Target, the pentacotripeptide-repeat region of a PRORP domain-containing protein from Phaseoleae: MPISTRNVVAWNVMISGHAKRGHYQEALAFFRQMSKHGVKSSRSTLASVLSAIASLAALHHGFLVHALAIKQGFDSSIYVASSLINMYGKCAMLDAARQVFDAISHKNLIVWNTMLGIYSQNVYLSNVMELFSDMTICGVHPDEFTYKL

Starting design, a 94-residue minibinder: MKLSKESKKFLKKAMKIYKKYLPEKQYKEVKPIFKAFLEEEDDEDLVIEFVEYMKAYIKKYYPRIKKYISEEDFKEMLDQIDELLEEYKEEEEE

In silico complex, binder last:
Amino acid sequence: MPISTRNVVAWNVMISGHAKRGHYQEALAFFRQMSKHGVKSSRSTLASVLSAIASLAALHHGFLVHALAIKQGFDSSIYVASSLINMYGKCAMLDAARQVFDAISHKNLIVWNTMLGIYSQNVYLSNVMELFSDMTICGVHPDEFTYKL
Amino acid sequence: MKLSKESKKFLKKAMKIYKKYLPEKQYKEVKPIFKAFLEEEDDEDLVIEFVEYMKAYIKKYYPRIKKYISEEDFKEMLDQIDELLEEYKEEEEE
């Protein structure tokens, strides 16, 4: 069994654990080591590190993870895409967040709610209304979480 | 910032190429990413990767902007980035 396959879960546990404890720089450091050792990142790993990056508003780290996700074919994953949208939103890169959102072929409620949350938190009311209309036209129905945004 | 003067010069040259060719909207998205890297990153090992990843990012968006930038200009932009990368790599081999 390849050593990188065995290590993915261990790397993800360390990255996720630090990110949950607010040790965001440590989570990033582990991720960079994982990458330098050639360990293939899982979707879970990318989502965890993007959460830490969002909390730090560390735009260039977020961009590097985004590029890695593209290279690994994970940029269309709902979990990774939602994490990217949130990261760019926290970095005040709303147009970049929208580009990730627009690139998703089959958007689910989580994706729509993530983008709505970014616009709502930044008080872009016309964008919220437009996106809400688009959500309905695409047949995705708001839930209780959506209305709280 | 701890990046060498050579690395900063290289990154600024790449920014200048993108500014010359990209539509204003797309350059406004690219510029903050470059500035964040220049101001916050200190790992010289990431400089080449960053520029190569930016190139891949821009290529992903080409189908969406092709009516705002000619195919000829887009190719020239990428060729200039490739030339800049090769020059930088040769200098780093010293």
């Amino acid at each position: 069994m390849p050593i990188s396959t065995r290590n993915v879960v261990a790397w993800n546990v360390m990255i996720s654990g630090h990110a949950k404890r607010g040790h965001y720089q440590e989570a990033l450091a582990f991720f960079r080591q994982m990458s330098k050792h050639g360990v293939k990142s899982s979707r879970s790993t990318l989502a965890s590190v993007l959460s830490a990056i969002a909390s730090l508003a560390a735009l260039h780290h977020g961009f590097l993870v985004h590029a890695l996700a593209i290279k690994q074919g994970f940029d269309s994953s709902i979990y990774v895409a939602s994490s990217l949208i949130n990261m760019y939103g926290k970095c005040a890169m709303l147009d970049a967040a929208r580009q990730v959102f627009d690139a998703i072929s089959h958007k689910n409620l989580i994706v729509w709610n993530t983008m709505l949350g970014i616009y709502s938190q930044n008080v872009y009311l016309s964008n919220v209304m437009e996106l809400f209309s688009d959500m309905t036209i695409c047949g995705v129905h708001p839930d209780e979480f959506t209305y709280k945004l | 910032m701890k990046l060498s003067k050579e690395s900063k010069k290289f990154l600024k040259k790449a920014m200048k190429i993108y500014k010359k060719y990209l539509p204003e909207k797309q350059y406004k998205e690219v510029k903050p990413i470059f500035k964040a890297f220049l101001e916050e990153e200190d790992d010289e090992d990431l400089v080449i990767e960053f520029v190569e990843y930016m190139k891949a990012y821009i290529k992903k968006y080409y189908p969406r902007i092709k009516k705002y930038i000619s195919e000829e200009d887009f190719k020239e932009m990428l060729d200039q980035i490739d030339e800049l990368l090769e020059e930088y790599k040769e200098e780093e081999e010293e």

The target's site is mostly helical. It runs from Leu59 and His60 across Phe63, Leu64, His66 and Ala67 to Ile70 and Lys71, with Arg32 and Lys36 at one edge and Met93, Asp95, Gln99 and Asp102 at another. The binder meets it with its second and third helices and the loop between them.

All structures and binding effects here are computed estimates that only experiments could confirm. Every substitution is in the binder, and each design is compared with the working design, the best one so far.

## Positions 41, 46 and 57

What do E41K, L46A and Y57F do together? In the binder's loop, Glu41 forms a salt bridge with target Arg32 and hydrogen-bonds to target His60. On helix 3, Leu46 grazes the target's Arg32 and Leu64, while Tyr57 rests on its Phe63 and His66.

Result: Predicted binding is greatly reduced, and no reliable complex emerges. Lysine would bring a positive charge up to Arg32, a plausible cause, but the three effects cannot be separated.

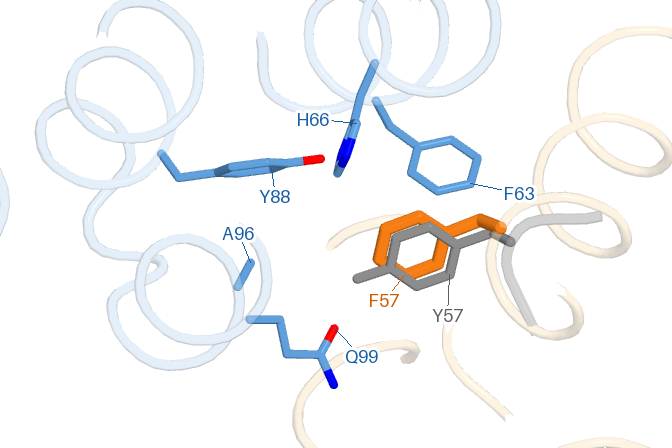
Y57F near target Phe63, His66 and Gln99, with the old side chain in gray, the new one in orange and target residues in blue. Only one of the repeated predictions is pictured each time, with dashes for its possible hydrogen bonds; only those that persist from model to model count as bonds in the text.

## Glutamine at 41

What happens with E41Q alone? It swaps the carboxylate that binder Glu41 offers to target Arg32 and His60 for an amide of similar size.

Result: This is expected to reduce affinity sharply, and the binder's placement becomes uncertain. Glutamine can still hydrogen-bond but cannot form a salt bridge, so the negative charge probably matters.

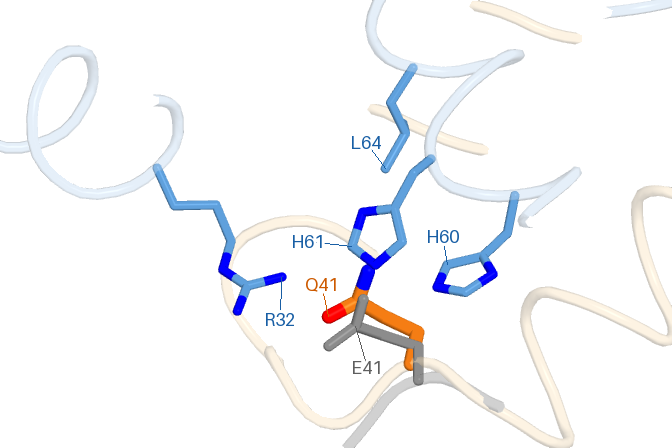
E41Q beside target Arg32, His60 and His61.

## Leucine at 41

How does E41L fare? Besides its polar bonds, binder Glu41 lies against the ring of target His60, and leucine offers a purely nonpolar side chain there.

Result: Predicted binding is reduced, though less severely than with glutamine, and again there is no dependable pose. Nonpolar contact apparently cannot replace the bonds to Arg32 and His60. The starting design remains the working design.

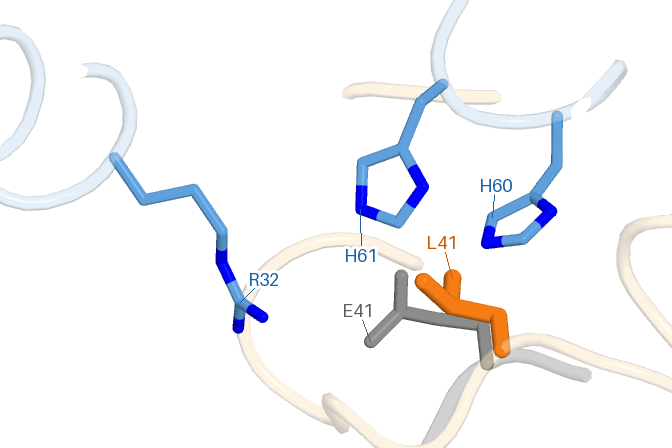
E41L with target Arg32, His60 and His61.

## Aspartate at 36

What does A36D do? Binder Ala36, on helix 2, sets its methyl group against target Leu59.

Result: Predicted binding is improved, and A36D enters the working design. Asp36 keeps the Leu59 contact, touches target His60 and hydrogen-bonds to both its side chain and its backbone. A short carboxylate is well suited to accepting such bonds near the start of a target helix, which may explain the gain. Elsewhere, binder Glu40 loses its hydrogen bond to His60, and binder Arg64 gains one to the backbone of target Gln99.

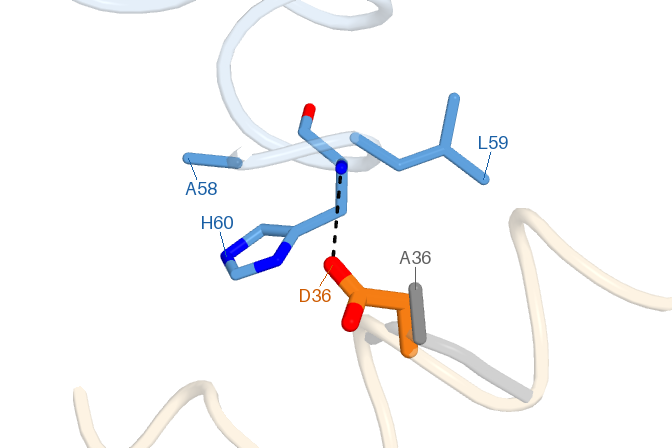
A36D next to target Ala58, Leu59 and His60.

## Positions 33, 36 and 37

What follows from combining I33A, D36K and F37I on helix 2? Binder Ile33 sits on target Leu59 and Phe63, Asp36 hydrogen-bonds to target His60, and Phe37 leans on the same histidine.

Result: A large loss of affinity is predicted, with no trustworthy binding arrangement. The design shrinks a hydrophobic contact, replaces a hydrogen-bond acceptor with a positive charge and removes an aromatic ring. Any of these could be responsible.

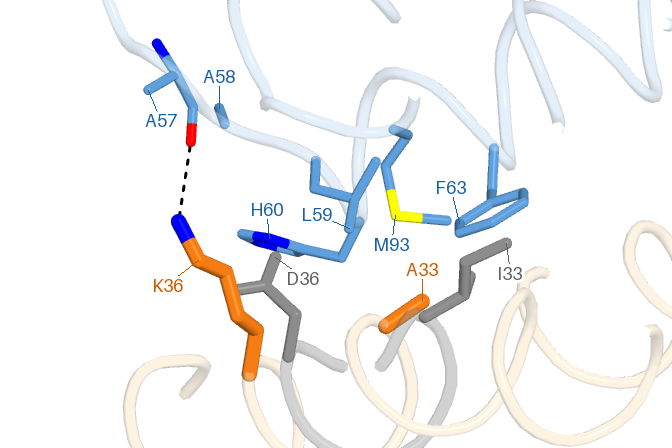
D36K and I33A near target Leu59, His60, Phe63 and Met93.

## Threonine at 61

What is the effect of Y61T? Binder Tyr61 extends from helix 3 to lie against target Gln99.

Result: Predicted binding falls steeply, and the complex cannot be modelled with confidence. Threonine is probably too short to cover the surface that tyrosine reaches, and its branched side chain is less favorable in a helix.

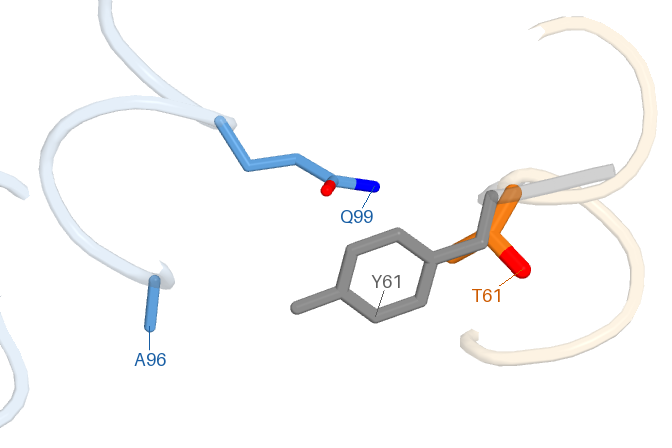
Y61T near target Ala96 and Gln99, with the variant overlaid on the earlier design's pose.

## Phenylalanine at 33

How does the interface respond to I33F? Binder Ile33 nestles against target Leu59 and Phe63, and the substitution puts a larger hydrophobic group in its place.

Result: The substitution is expected to reduce affinity greatly, and no convincing pose is found. A rigid ring may not fit the space that isoleucine fills, suggesting that shape matters as well as hydrophobicity.

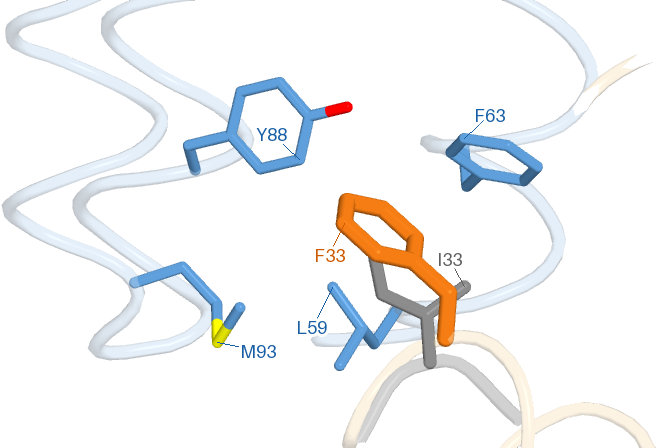
I33F among target Leu59, Phe63, Tyr88 and Met93, with the variant superimposed on the earlier design's pose.

## Tryptophan at 43

What does D43W do in the loop? Binder Asp43 makes salt bridges with the target's Arg32 and Lys36.

Result: Predicted binding is much reduced, and the binder has no well-defined position. Tryptophan removes the charge that complements this basic patch, and its bulk may also disturb the loop carrying Glu41.

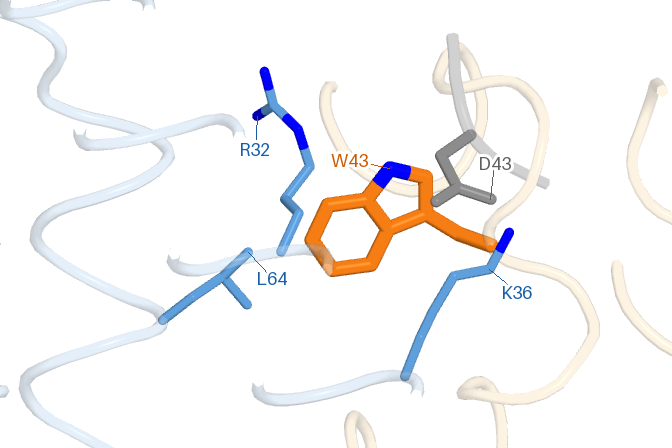
D43W with target Arg32, Lys36 and Leu64.

## Positions 25, 36 and 64

What comes of K25N, D36Y and R64A together? Binder Lys25, on helix 2, only brushes target Asp95, and Asp36 bonds to target His60. Binder Arg64, on helix 3, touches target Asp102 and hydrogen-bonds to the backbone of Gln99.

Result: Affinity is predicted to drop sharply, with no reliable complex to inspect. Losing the Asp36 hydrogen bonds is a reasonable suspect, but the other substitutions may contribute.

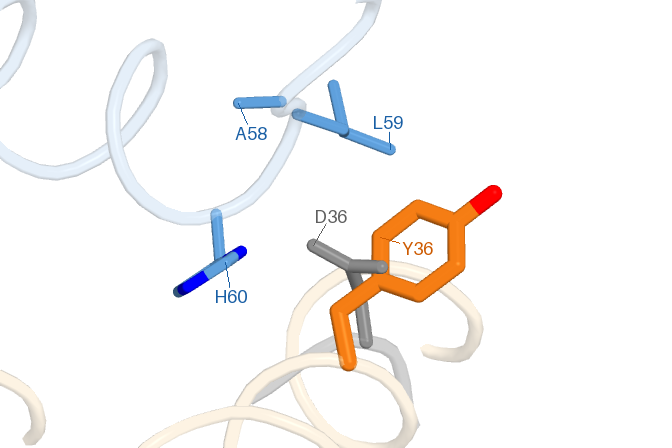
D36Y beside target Ala58, Leu59 and His60.

## Asparagine at 41

Where does E41N lead? It puts a shorter, neutral amide where binder Glu41 engages target Arg32 and His60.

Result: Predicted binding is greatly reduced, and the pose is uncertain. Asparagine, glutamine and leucine all lack glutamate's charge, which points to the Arg32 salt bridge as the likely common loss. The working design still carries only A36D.

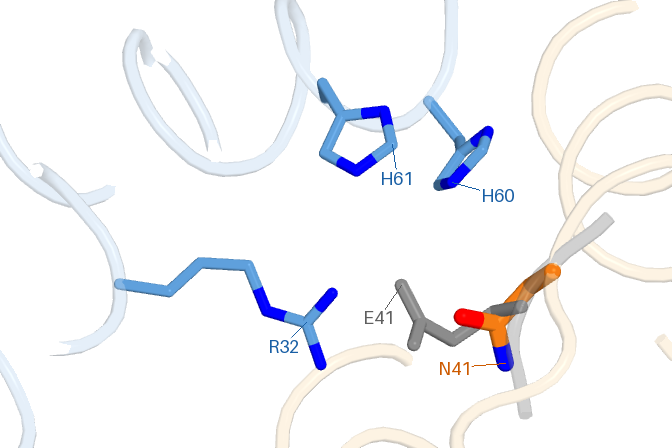
E41N near target Arg32, His60 and His61.

## Leucine at 64

What changes with R64L? Binder Arg64 lies against target Asp102 and donates a hydrogen bond to the backbone of Gln99.

Result: This is expected to enhance affinity, and R64L joins A36D in the working design. The new leucine rests on Gln99, without the hydrogen bond or the Asp102 contact. Those losses do not explain a gain, though a shorter, less flexible side chain may settle more easily here.

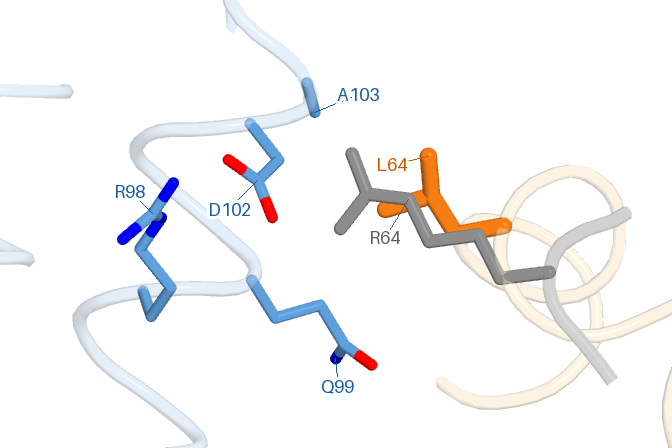
R64L with target Arg98, Gln99, Asp102 and Ala103.

## Histidine at 50

What if F50H exchanges one ring for another? Binder Phe50, on helix 3, presses against target Phe63.

Result: Predicted binding is strongly reduced. His50 still touches Phe63, so no lost contact accounts for the drop. The smaller, more polar ring is probably a poorer partner for this hydrophobic surface.

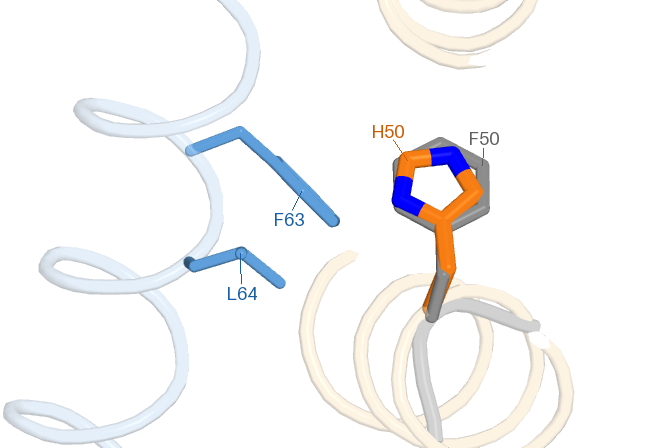
F50H next to target Phe63 and Leu64.

## Alanine at 37

What does F37A do on its own? The ring of binder Phe37 lies against target His60.

Result: A large reduction in affinity is expected. Ala37 still touches His60, and binder Asp42 even gains a salt bridge to target Arg32. A methyl group covers far less of the histidine than a ring does, and the new salt bridge apparently cannot compensate.

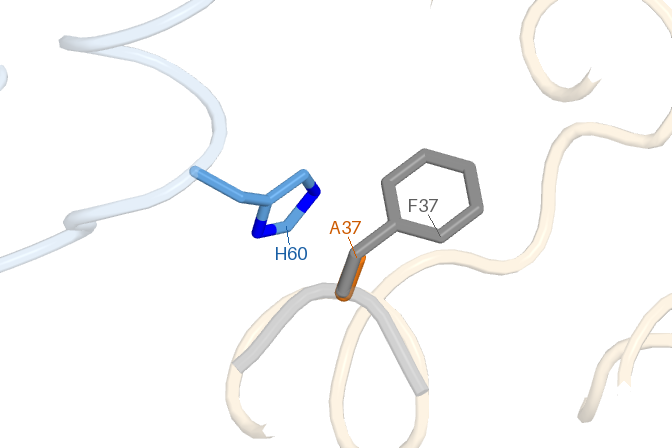
F37A beside target His60.

## Serine at 29

How does E29S play out? In the working design, binder Glu29 on helix 2 touches target Ala96 and hydrogen-bonds to Gln99. In the starting design it also lies close to the like charge of target Asp95.

Result: Predicted binding is improved, so E29S is carried forward. Ser29 makes only glancing contact with target Met93, while binder Tyr53 gains a contact with target Lys71. Removing a negative charge from the neighborhood of Asp95 may outweigh the lost hydrogen bond.

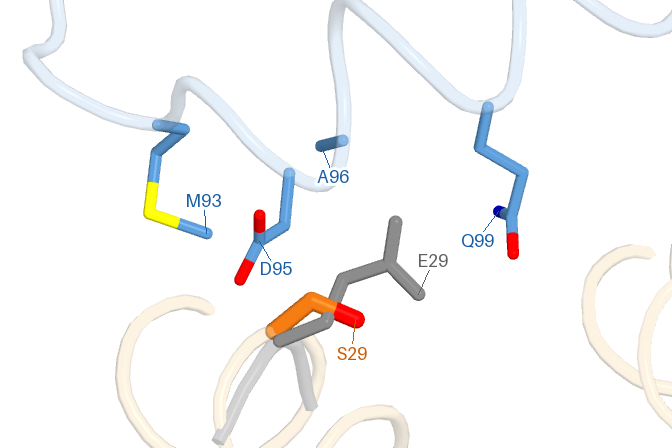
E29S near target Met93, Asp95, Ala96 and Gln99.

## Methionine at 61

What is the outcome of Y61M? In the current working design, binder Tyr61 hydrogen-bonds to target His66 and fits against His66, Gln99 and Ala103.

Result: Predicted binding is greatly reduced. Met61 just grazes Gln99, and binder Tyr53 loses its contact with target Phe63. Like threonine, methionine lacks a ring that can hold a hydroxyl out toward His66, which probably accounts for the loss.

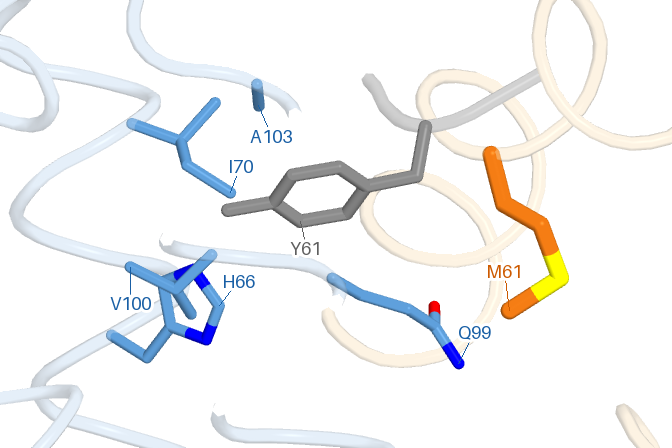
Y61M among target His66, Ile70, Gln99, Val100 and Ala103.

## Positions 25, 32 and 64

What do K25R, P32A and L64Q do as a set? Binder Lys25 has no lasting target contact, Pro32 on helix 2 touches target Met93, and the binder's Leu64 rests on target Gln99.

Result: The combination is expected to enhance affinity, and all three enter the working design. Arg25 reaches target Asp95, Ala32 keeps the Met93 contact, and Gln64 lies on Gln99 while hydrogen-bonding to its backbone. Arginine suits an acidic neighbor, alanine favors a helix more than proline does, and glutamine adds a bond that leucine cannot make. Each might help, but none can be credited individually.

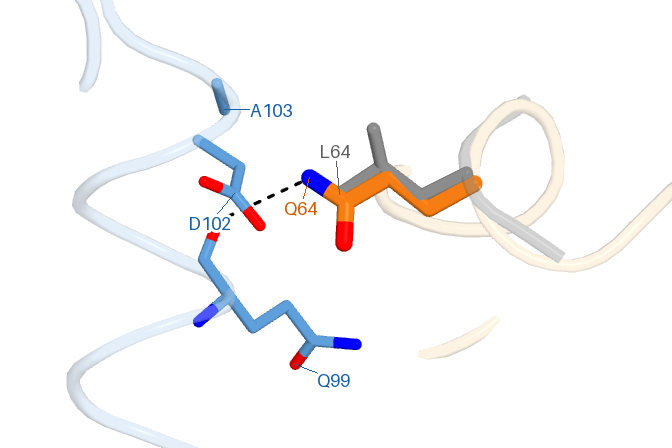
L64Q with target Gln99, Asp102 and Ala103.

## Tryptophan at 61

How does Y61W compare? It places a larger aromatic group where binder Tyr61 hydrogen-bonds to target His66 and also touches Gln99 and Ala103.

Result: Predicted binding is much reduced, and the working design keeps tyrosine. Trp61 touches and hydrogen-bonds to Gln99 but loses His66 and Ala103. Together with threonine and methionine, this suggests that the site needs tyrosine's particular shape and hydroxyl position.

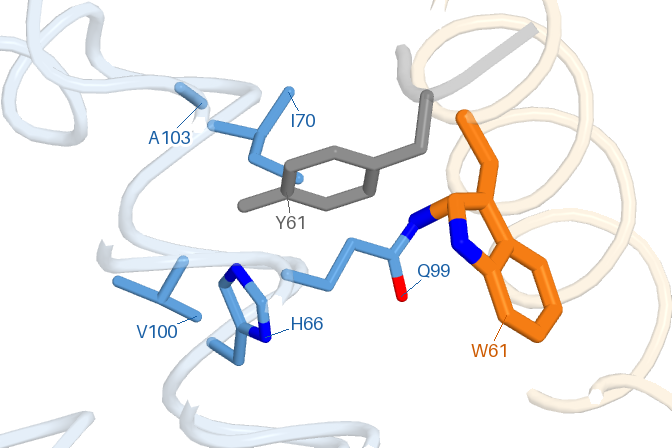
Y61W near target His66, Ile70, Gln99, Val100 and Ala103.

## The overall best design

The best design carries K25R, E29S, P32A, A36D and R64Q, the last reached by way of leucine. Its predicted binding is greatly improved over the start, and its interface is modelled with confidence.

Its sequence: MKLSKESKKFLKKAMKIYKKYLPERQYKSVKAIFKDFLEEEDDEDLVIEFVEYMKAYIKKYYPQIKKYISEEDFKEMLDQIDELLEEYKEEEEE

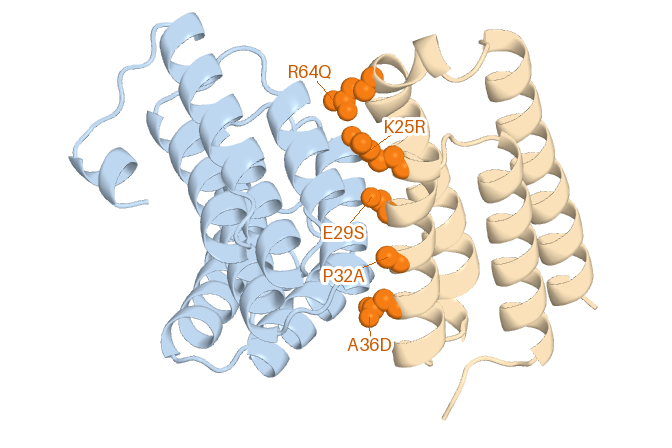
The whole final complex, with the target in pale blue, the binder in pale orange and side chains that differ from the start as orange spheres.

## What this target wants

Around target Arg32 and His60, the predictions favor acidic binder residues: Asp36 for hydrogen bonds, and Glu41 and Asp43 for salt bridges. They also favor the ring of binder Phe37 against His60. Neutral replacements at 41, tryptophan at 43 and alanine at 37 are best avoided.

Over target Leu59 and Phe63, they favor well-fitted hydrophobic side chains, with binder Ile33 preferred to a bulkier ring and Phe50 to a more polar one. Binder Tyr53, Met54 and Tyr57 also cover Phe63, and Lys60 pairs with target Asp75, though none of these is tested alone.

Between target His66 and Gln99, binder position 61 favors tyrosine over smaller, more flexible or larger alternatives. The nearby edge is more tolerant. Small, neutral serine is preferred to glutamate at binder position 29, and leucine to arginine at 64, while Arg25, Ala32 and Gln64 are favored as a group.